# Mutations in a nanobody designed against a Williamsia DUF2505 domain-containing protein

Target sequence, possibly one domain of the full protein: MATKLQHTIEFPFGMAAYRKAISDPEYWSTLAVGSDKAPGELESADITDTGAQIALIQKIPADKLPSAVTSMIPGDLAIHRTVSIEFTSDDRSAGTFDATVNGAPATTSGTIEATGAEKCSIAFTGEVTVRIPLIGGKIEKMIAENMRTLFEAERDFTIAWHDEHP

Starting nanobody (VHH) sequence: ELQLVESGGGLVQAGGSLTVSCAASGDTISDYYLGWSRQAPGKERELVAEIDLDGDADYADTVKGRFTISRDNAKNTLYLQMNSLKPEDTAMYYCAALKLYPDGSRVLHWGQGTQVTVSG

Computed backbone of the complex, before any changes:
């Protein structure tokens, strides 16, 4: 059984500005470096007039991980994320996101839908699956909550990016 | 090898209380995630409560606030205190123990179960 993930973020600007941000390779390389708390790196960014294909790695230090995770995977956790975006019209884009962890029975996947000419809104819809007996459901819920926090942090980053790249 | 034996089940009136126990032998429970599941006739087994290595507990919504899971590593025993029992709580109750290893392997043990019947 999987845990449902639904989350919506909004920007104070519309699709044109959102599309401009995510079409810039520097946006992704800056996003991927992350922060001291969630460092990362950009594996690839393939951006065209029709969309984007992004792969990045996010690392979580072992001392920030729940004990169930550290019992199974010693050391820092490497999360491999992919994002696929298609610009379907001037005021709409559609995409997918996936996240996997090396060697762990945990996956997250879903869709991304961005809309809004004056205020861009992005809806994330997906599922978290952890195939561990007894404790998998609790871990799924923790991952889903962390994903919502991640989406909010990425919204804040994108707003700051827009303010700095008029 | 870890062996798990449940006890304490029985017949109880709706609104009553009951404690079921799970005695472990053959290994210590200190390195195990522990839990209680239940299975009513014609239904799938469902997780009721679990408790991790640090003593942090989690509960199914249907029992939250009424049931309390606890572990006593010194006595090698797991408990489930059930209060405000309802006829819907009638089921065979099974304890479970899960050990996780650094290579990603997992070992899950089940007890044989103890019947809880709530009447009224």
């Amino acid at each position: 059984m999987a845990t449902k993930l639904q989350h919506t973020i909004e920007f104070p600007f519309g699709m044109a500005a959102y599309r401009k941000a995510i079409s810039d390779p520097e946006y992704w390389s800056t996003l991927a470096v992350g922060s001291d708390k969630a460092p990362g790196e950009l594996e690839s960014a393939d951006i065209t007039d029709t969309g984007a294909q992004i792969a990045l790695i996010q690392k979580i230090p072992a001392d920030k991980l729940p004990s169930a995770v550290t019992s199974m995977i010693p050391g820092d956790l490497a999360i491999h994320r992919t994002v696929s975006i298609e610009f379907t019209s001037d005021d709409r884009s559609a995409g997918t996101f996936d996240a996997t962890v090396n060697g762990a029975p945990a996956t997250t996947s879903g869709t991304i839908e961005a809309t809004g000419a004056e205020k861009c809104s992005i809806a994330f819809t997906g599922e978290v699956t952890v195939r561990i007996p007894l404790i998998g459901g609790k871990i799924e819920k923790m991952i889903a909550e962390n994903m919502r926090t991640l989406f909010e942090a990425e919204r804040d980053f994108t707003i700051a990016w827009h303010d700095e790249h008029p | 090898e870890l062996q798990l034996v449940e006890s304490g089940g029985g017949l109880v009136q709706a609104g009553g209380s009951l404690t079921v126990s799970c005695a472990a032998s053959g290994d210590t429970i200190s390195d195990y995630y522990l839990g209680w599941s239940r299975q009513a006739p014609g239904k799938e087994r469902e997780l009721v409560a679990e408790i991790d290595l640090d003593g942090d507990a989690d509960y199914a919504d249907t029992v939250k606030g009424r049931f309390t899971i606890s572990r006593d590593n010194a006595k090698n025993t797991l408990y489930l205190q059930m209060n405000s029992l309802k006829p819907e709580d009638t089921a065979m109750y099974y304890c479970a123990a899960l050990k996780l290893y650094p290579d990603g392997s997992r070992v899950l043990h089940w007890g044989q179960g103890t019947q809880v019947t709530v009447s009224g």

The site combines a helical stretch around target Ala68 and Met72 with a hydrophobic run from target Ile132 to Ile135, flanked by Arg131 and Lys138. In the starting nanobody, framework Leu47 and CDR3 residues Ala96 and Leu98 gather around target Leu134, with Leu98 also reaching target Ile135. Binder Leu100 rests on target Met72, and binder Leu108 on target Pro133. Tyr33 in CDR1 lies against target Ala68 and Ile135. Binder Tyr33 and Arg106 hydrogen-bond to the target backbone at Ala68 and Arg131, respectively, and Glu50 in CDR2 forms a salt bridge with target Lys138.

All structures and effects on binding described here are computed predictions, not laboratory measurements. Mutations are always in the binder, and numbering runs sequentially along each chain rather than following an antibody scheme.

## Tyr101→Phe/Arg106→Tyr

The CDR3 pair Tyr101→Phe/Arg106→Tyr is computed to be favorable. Position 106 trades its hydrogen bond to the backbone of target Arg131 for packing against target Pro133, which binder Leu98 now also meets. Position 101 stays peripheral, grazing target Met72. Aromatic rings often sit well on proline, which may explain the gain, although neither mutation is tested alone. This mutant becomes the working design.

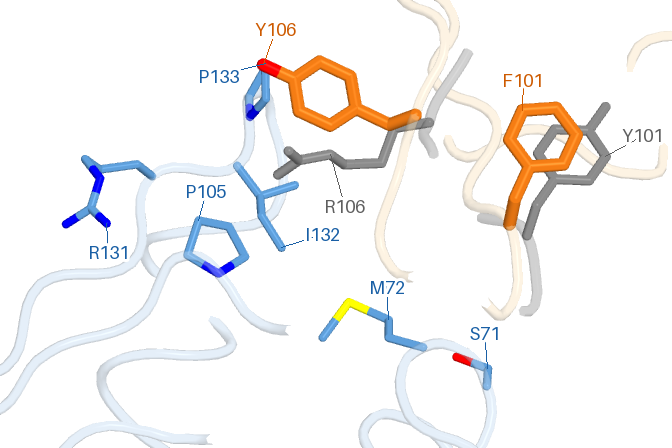
Tyr101→Phe/Arg106→Tyr near target Met72, Arg131 and Pro133, with old side chains in gray, new ones in orange and target residues in blue. Dashes in these pictures mark polar contacts in a single prediction; the text goes by what most predictions agree on, which may be fewer bonds.

## Pro102→Leu

With Pro102→Leu in CDR3, predicted binding is reduced. The proline rests against target Pro74, whereas leucine only brushes it, and binder Leu98 loses its packing against target Ile135. The branched side chain may seat this part of the loop less well. Pro102 is retained.

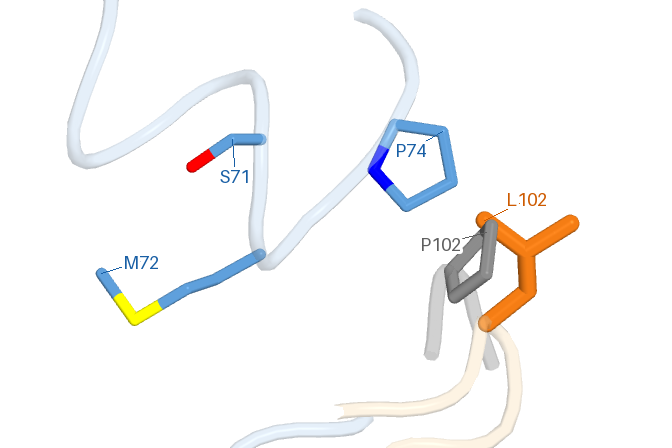
Pro102→Leu beside target Ser71, Met72 and Pro74.

## Tyr33→Met/Gly35→Trp

The CDR1 mutant Tyr33→Met/Gly35→Trp is predicted to be severely damaging. Beforehand, Tyr33 lies against target Ile135 and Gly35 sits just within reach of target Leu134. The mutant cannot be placed reliably on the target, so its contacts are unknown. Tryptophan might fill the space that target Leu134 needs, but the lost ring at position 33 could also contribute. Neither mutation is kept.

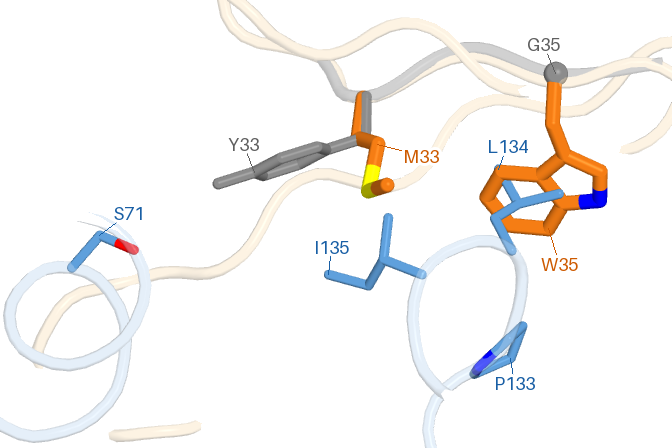
Tyr33→Met/Gly35→Trp overlaid on the earlier design's pose, with target Pro133, Leu134 and Ile135.

## Leu34→Met/Asp56→Tyr

The mutant Leu34→Met/Asp56→Tyr, altered in CDR1 and CDR2, is expected to be a much weaker binder. Before and after, position 34 only skims target Leu134 and position 56 target Lys138. Elsewhere, binder Glu50 loses its salt bridge to that lysine, while binder Leu98 and Leu100 gain contact with target Ile132. This suggests a shifted fit, though the contacts do not establish why the penalty is so large. The working design stands.

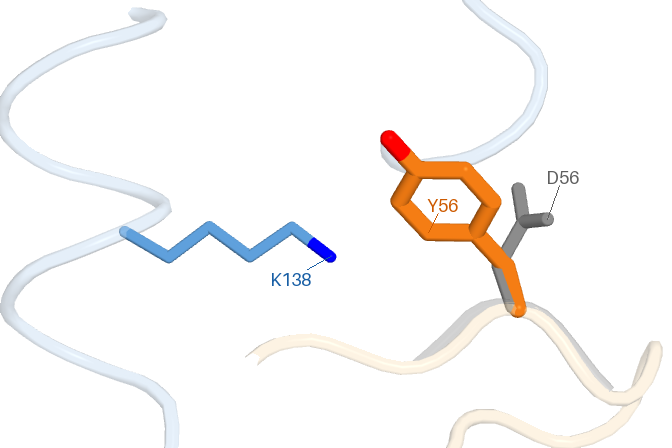
Asp56→Tyr beside target Lys138, with the old binder overlaid on the new pose.

## Leu34→Ile

Leu34→Ile in CDR1 is computed to be unfavorable. Both isomers make only glancing contact with target Leu134. Binder Glu50 gains packing against target Lys138, and binder Asp54 a hydrogen bond to target Ser67, so the contacts do not explain the decline. Position 34 usually faces the nanobody core, where a change of shape could disturb neighboring interface residues. Leu34 stays.

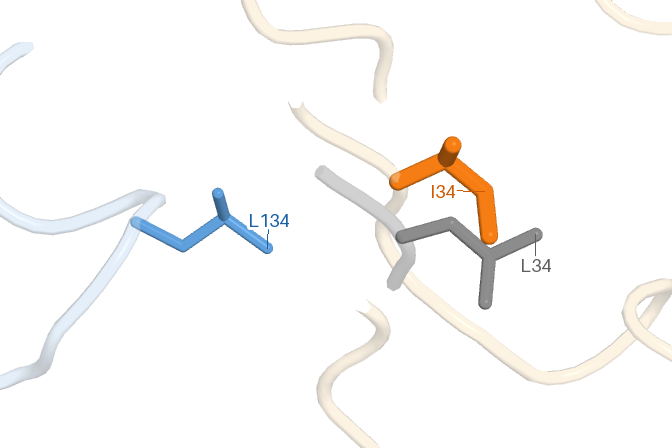
Leu34→Ile next to target Leu134.

## Leu98→Ile/Tyr106→Ile

Predicted binding is sharply reduced by Leu98→Ile/Tyr106→Ile in CDR3. In the working design, Leu98 spans target Pro133, Leu134 and Ile135, and Tyr106 covers the same proline. No dependable binding arrangement emerges for the mutant. Isoleucine is hydrophobic but branches close to the backbone, so shape probably matters at one or both positions. The pair is discarded.

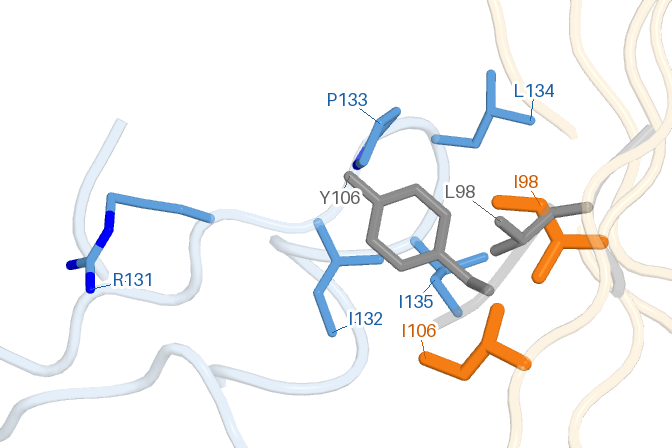
Leu98→Ile/Tyr106→Ile along the target segment from Arg131 to Ile135.

## Leu98→Arg

Leu98→Arg is predicted to be very harmful. It replaces the CDR3 leucine lying across target Pro133, Leu134 and Ile135, and the resulting complex is too uncertain to assign contacts. A likely reason is the cost of burying a charge against side chains that offer it no polar partner. The working design keeps Leu98.

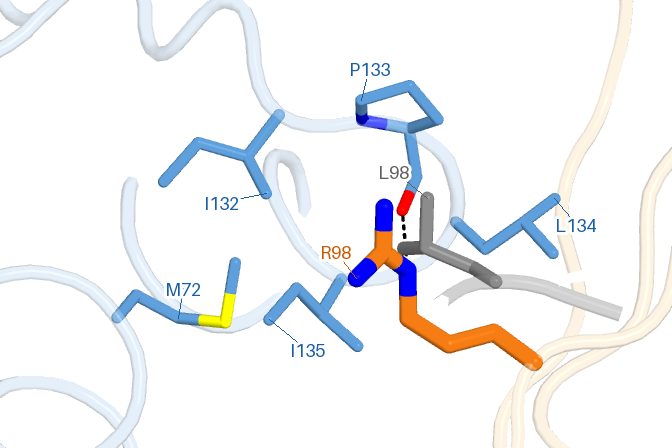
Leu98→Arg with target Met72, Pro133, Leu134 and Ile135.

## Gly104→Trp

Gly104→Trp in CDR3 is predicted to be advantageous. Glycine scarcely reaches target Met72 and Gly103, whereas tryptophan settles against target Ile73, Gly103, Ala104, Pro105 and Ile132. The broad indole ring appears to cover a largely nonpolar surface that was previously unused. Binder Asp58 also gains a salt bridge to target Lys141, while binder Leu98 loses its packing against target Ile135. Trp104 is carried forward.

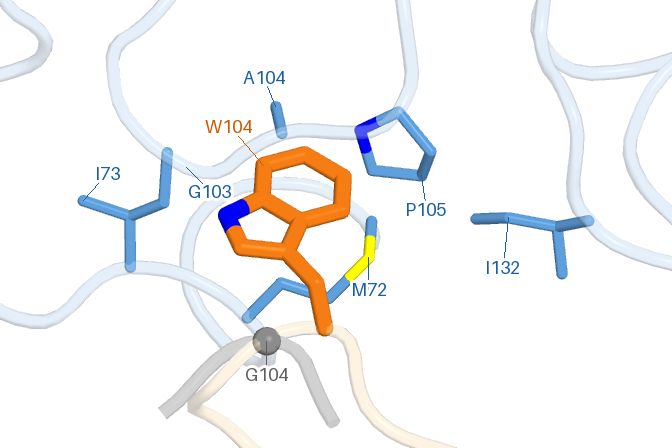
Gly104→Trp among target Ile73, Gly103, Ala104, Pro105 and Ile132.

## Glu50→Thr/Pro102→Arg

With Glu50→Thr/Pro102→Arg, predicted binding is essentially unchanged. In CDR2, the salt bridge to target Lys138 gives way to threonine packing against target Leu134. In CDR3, Pro102 by now only grazes target Met72, and its replacement lies along target Pro74. Either the salt bridge contributes little or the new packing offsets its loss. Neither mutation is adopted.

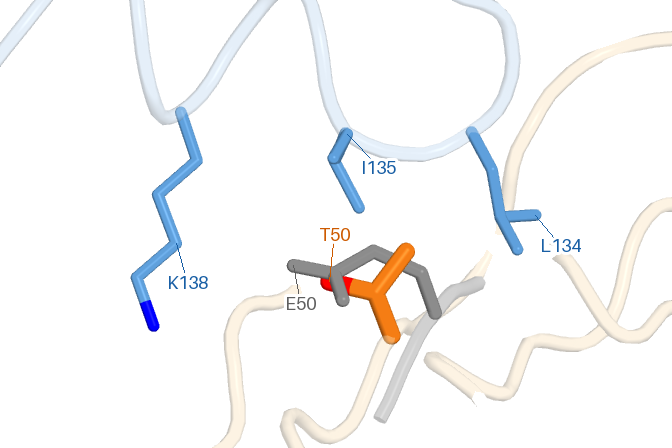
Glu50→Thr near target Leu134, Ile135 and Lys138.

## Asp56→Trp

Asp56→Trp in CDR2 is predicted to be tolerated, with no clear gain. Aspartate hardly meets target Lys138, while tryptophan packs against it and adds a hydrogen bond involving the backbone. These extra contacts may be too exposed to solvent to count for much. Asp56 remains in the working design.

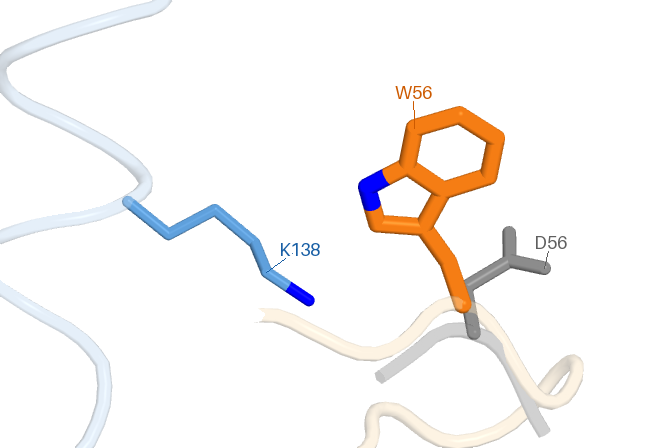
Asp56→Trp beside target Lys138.

## Leu100→Val/Leu108→Ile

The CDR3 pair Leu100→Val/Leu108→Ile leaves predicted binding about the same. Leu100 presses against target Met72 and Ile132, which the shorter valine only brushes. Isoleucine at 108 preserves the contact with target Pro133, and binder Leu98 regains target Ile135, perhaps compensating for the looser fit at 100. The pair is not carried forward.

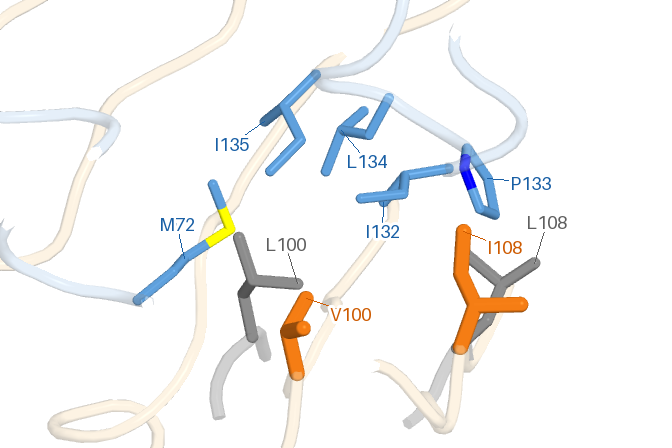
Leu100→Val/Leu108→Ile with target Met72, Ile132, Pro133 and Ile135.

## Tyr106→Glu

Tyr106→Glu in CDR3 is predicted to be harmless, though no improvement. Like tyrosine, glutamate lies against target Pro133, presumably through its methylene groups, so an aromatic ring seems unnecessary here. Binder Asp58 gains packing against target Lys138, and binder Leu98 against target Ile135. The working design retains Tyr106.

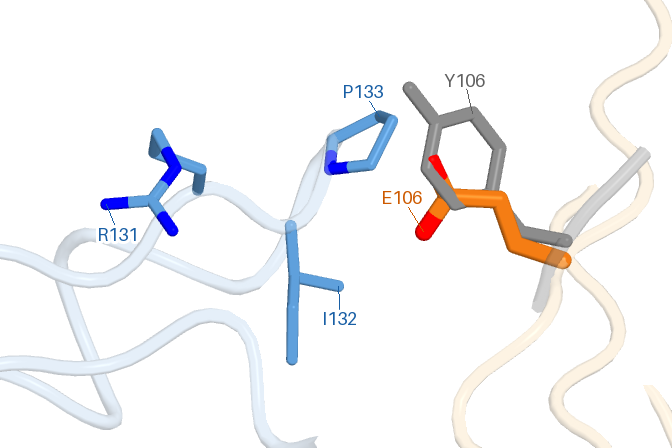
Tyr106→Glu beside target Arg131, Ile132 and Pro133.

## Leu34→Thr/Leu100→Trp

Leu34→Thr/Leu100→Trp is computed to be strongly unfavorable. Position 34 loses its faint contact with target Leu134, and position 100 keeps target Met72 but exchanges Ile132 for Ile135. Binder Leu98 trades target Pro133 for Ile135, binder Trp104 leaves target Ile132, and the salt bridge from binder Asp58 to target Lys141 disappears. A polar residue in the core, excess bulk in CDR3, or both could be responsible. The mutant is dropped.

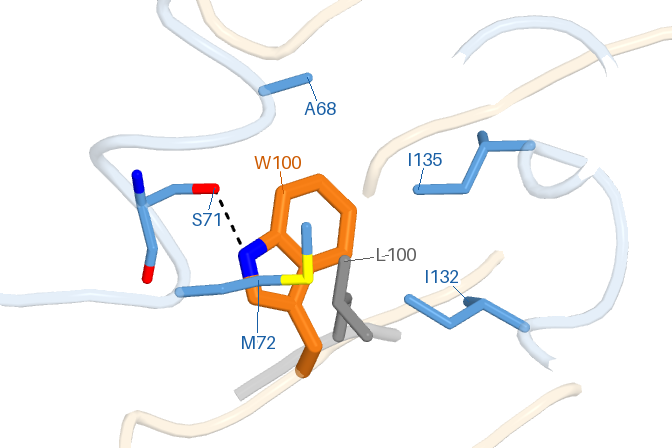
Leu100→Trp among target Ala68, Met72, Ile132 and Ile135.

## Tyr33→Phe/Ser105→Arg

Predicted binding is improved by Tyr33→Phe/Ser105→Arg. In CDR1, phenylalanine keeps tyrosine's contact with target Ile135 and adds target Ala68. In CDR3, serine has no consistent partner and arginine merely grazes target Met72. Binder Leu98 and Leu100 both gain target Ile135, and Leu100 also reaches target Ala68, although binder Trp104 loses target Ile132. Removing the hydroxyl may let this nonpolar cluster close more snugly, but the two mutations are not tested separately. Both enter the working design.

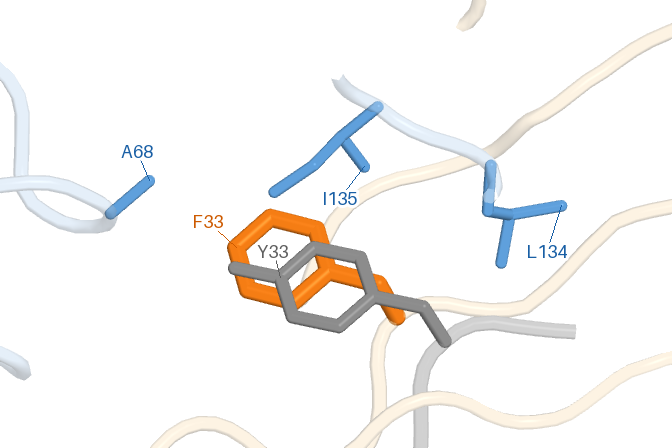
Tyr33→Phe near target Ala68, Leu134 and Ile135.

## Gly35→Ile/Leu108→Val

The mutant Gly35→Ile/Leu108→Val is expected to be a far weaker binder. Ile35 in CDR1 presses on target Leu134, which glycine only skims, and position 108 in CDR3 switches from target Pro133 to Leu134. That leucine loses binder Leu47 and meets binder Trp110 instead, suggesting that it is pushed out of place. Binder Glu50 exchanges its salt bridge with target Lys138 for simple packing, and binder Trp104 loses a contact with target Leu77. Neither mutation is retained.

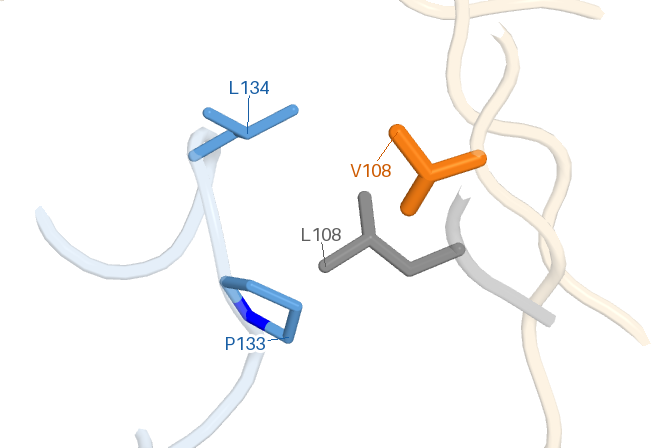
Leu108→Val beside target Pro133 and Leu134.

## Gly35→Ile/Leu100→Phe

Gly35→Ile/Leu100→Phe is predicted to be highly damaging. Phe100 keeps leucine's contacts with target Ala68, Met72 and Ile135 and adds Ile132, while binder Phe33 loses target Ile135. Ile35 again meets target Leu134, which leaves binder Leu47 and Leu98 for Leu108 and Trp110. The recurring rearrangement points to crowding at position 35, although Gly35→Ile is never examined alone. The working design is unaltered.

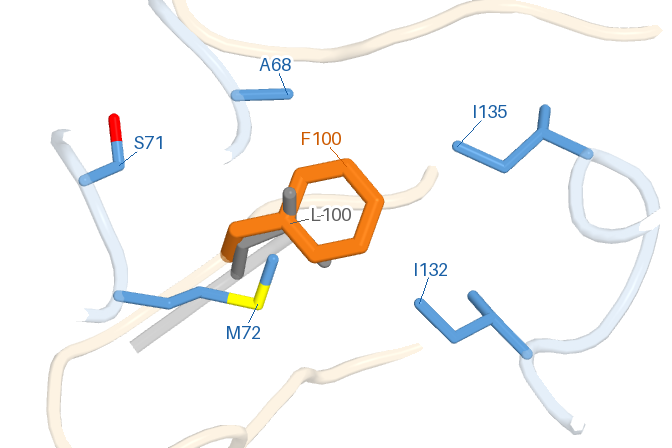
Leu100→Phe among target Ala68, Met72, Ile132 and Ile135.

## Asp58→Asn

Asp58→Asn in CDR2 is computed to be roughly neutral. In the current working design, aspartate makes only marginal contact with target Lys138 and Lys141, and asparagine rests against Lys138. The negative charge therefore seems dispensable despite the nearby lysines. Asp58 is kept.

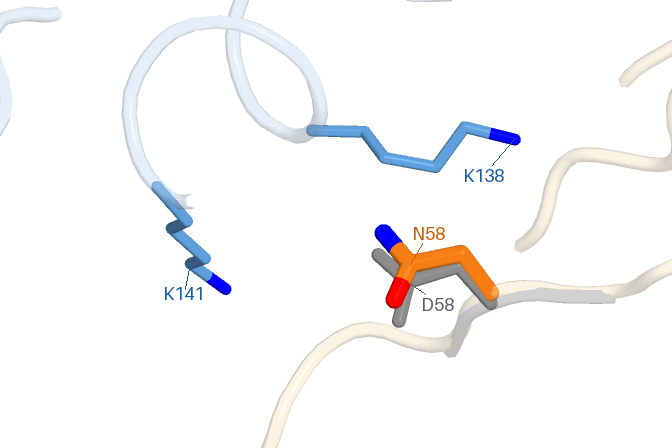
Asp58→Asn near target Lys138 and Lys141.

## Phe33→Met/Leu100→Met

With Phe33→Met/Leu100→Met, predicted binding is reduced. Both positions keep target Ile135 but lose target Ala68, while Met100 retains target Met72 and adds Ile132. Flexible methionines may cover the helix around Ala68 less effectively than a ring and a branched chain, though their separate effects are unknown. The mutant is set aside.

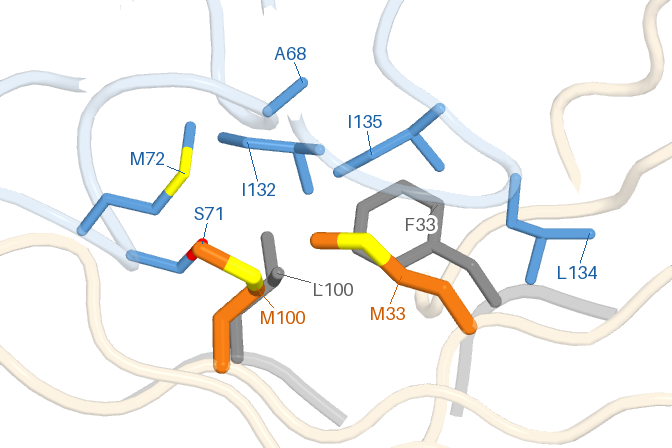
Phe33→Met/Leu100→Met with target Ala68, Met72, Ile132 and Ile135.

## The resulting design and the target's preferences

The best design carries Tyr33→Phe/Tyr101→Phe/Gly104→Trp/Ser105→Arg/Arg106→Tyr. It is expected to be a much stronger binder than the starting nanobody, and its interface is modelled with confidence.

Final sequence: ELQLVESGGGLVQAGGSLTVSCAASGDTISDYFLGWSRQAPGKERELVAEIDLDGDADYADTVKGRFTISRDNAKNTLYLQMNSLKPEDTAMYYCAALKLFPDWRYVLHWGQGTQVTVSG

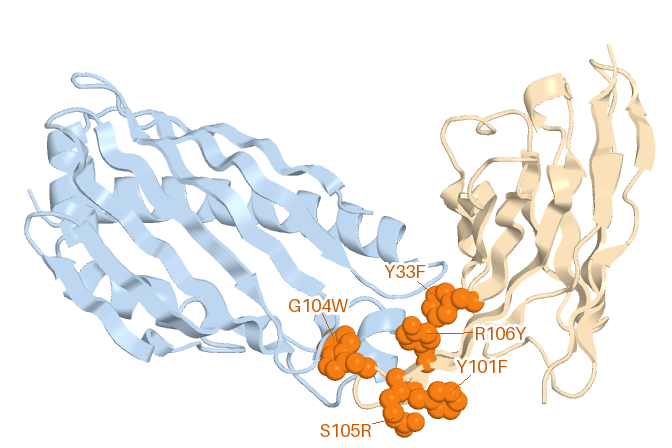
The whole final complex, with the target in pale blue, the binder in pale orange and side chains that differ from the start as orange spheres.

The predictions favor a closely fitted hydrophobic surface around target Pro133, Leu134 and Ile135. Binder Leu98 spans this segment, with Leu47 and Ala96 alongside target Leu134, and Tyr106 and Leu108 against target Pro133. Phenylalanine at binder position 33 and a medium aliphatic residue at 100 suit the patch formed by target Ala68, Met72 and Ile135. The one gain traced to a single mutation is a large aromatic at 104: in the final design, Trp104 covers target Met72, Ile73, Leu77, Val101 and Gly103 through Pro105. Next to it, binder Asp103 and target Met72 share a backbone-to-backbone hydrogen bond.

Charge pairing appears secondary. Binder Glu50 retains its salt bridge to target Lys138, but a double mutant lacking it fares about as well, as do mutants with Trp56, Asn58 or Glu106.

The predictions argue against arginine at binder position 98 and against replacing Leu34. Gly35 is also best left alone, probably to leave room for target Leu134, although that evidence comes only from double mutants. The same caveat applies to avoiding methionine at 33, isoleucine at 98 and aromatics at 100. Added bulk is favored where it reaches unused nonpolar surface, and appears costly where the interface is already closely packed.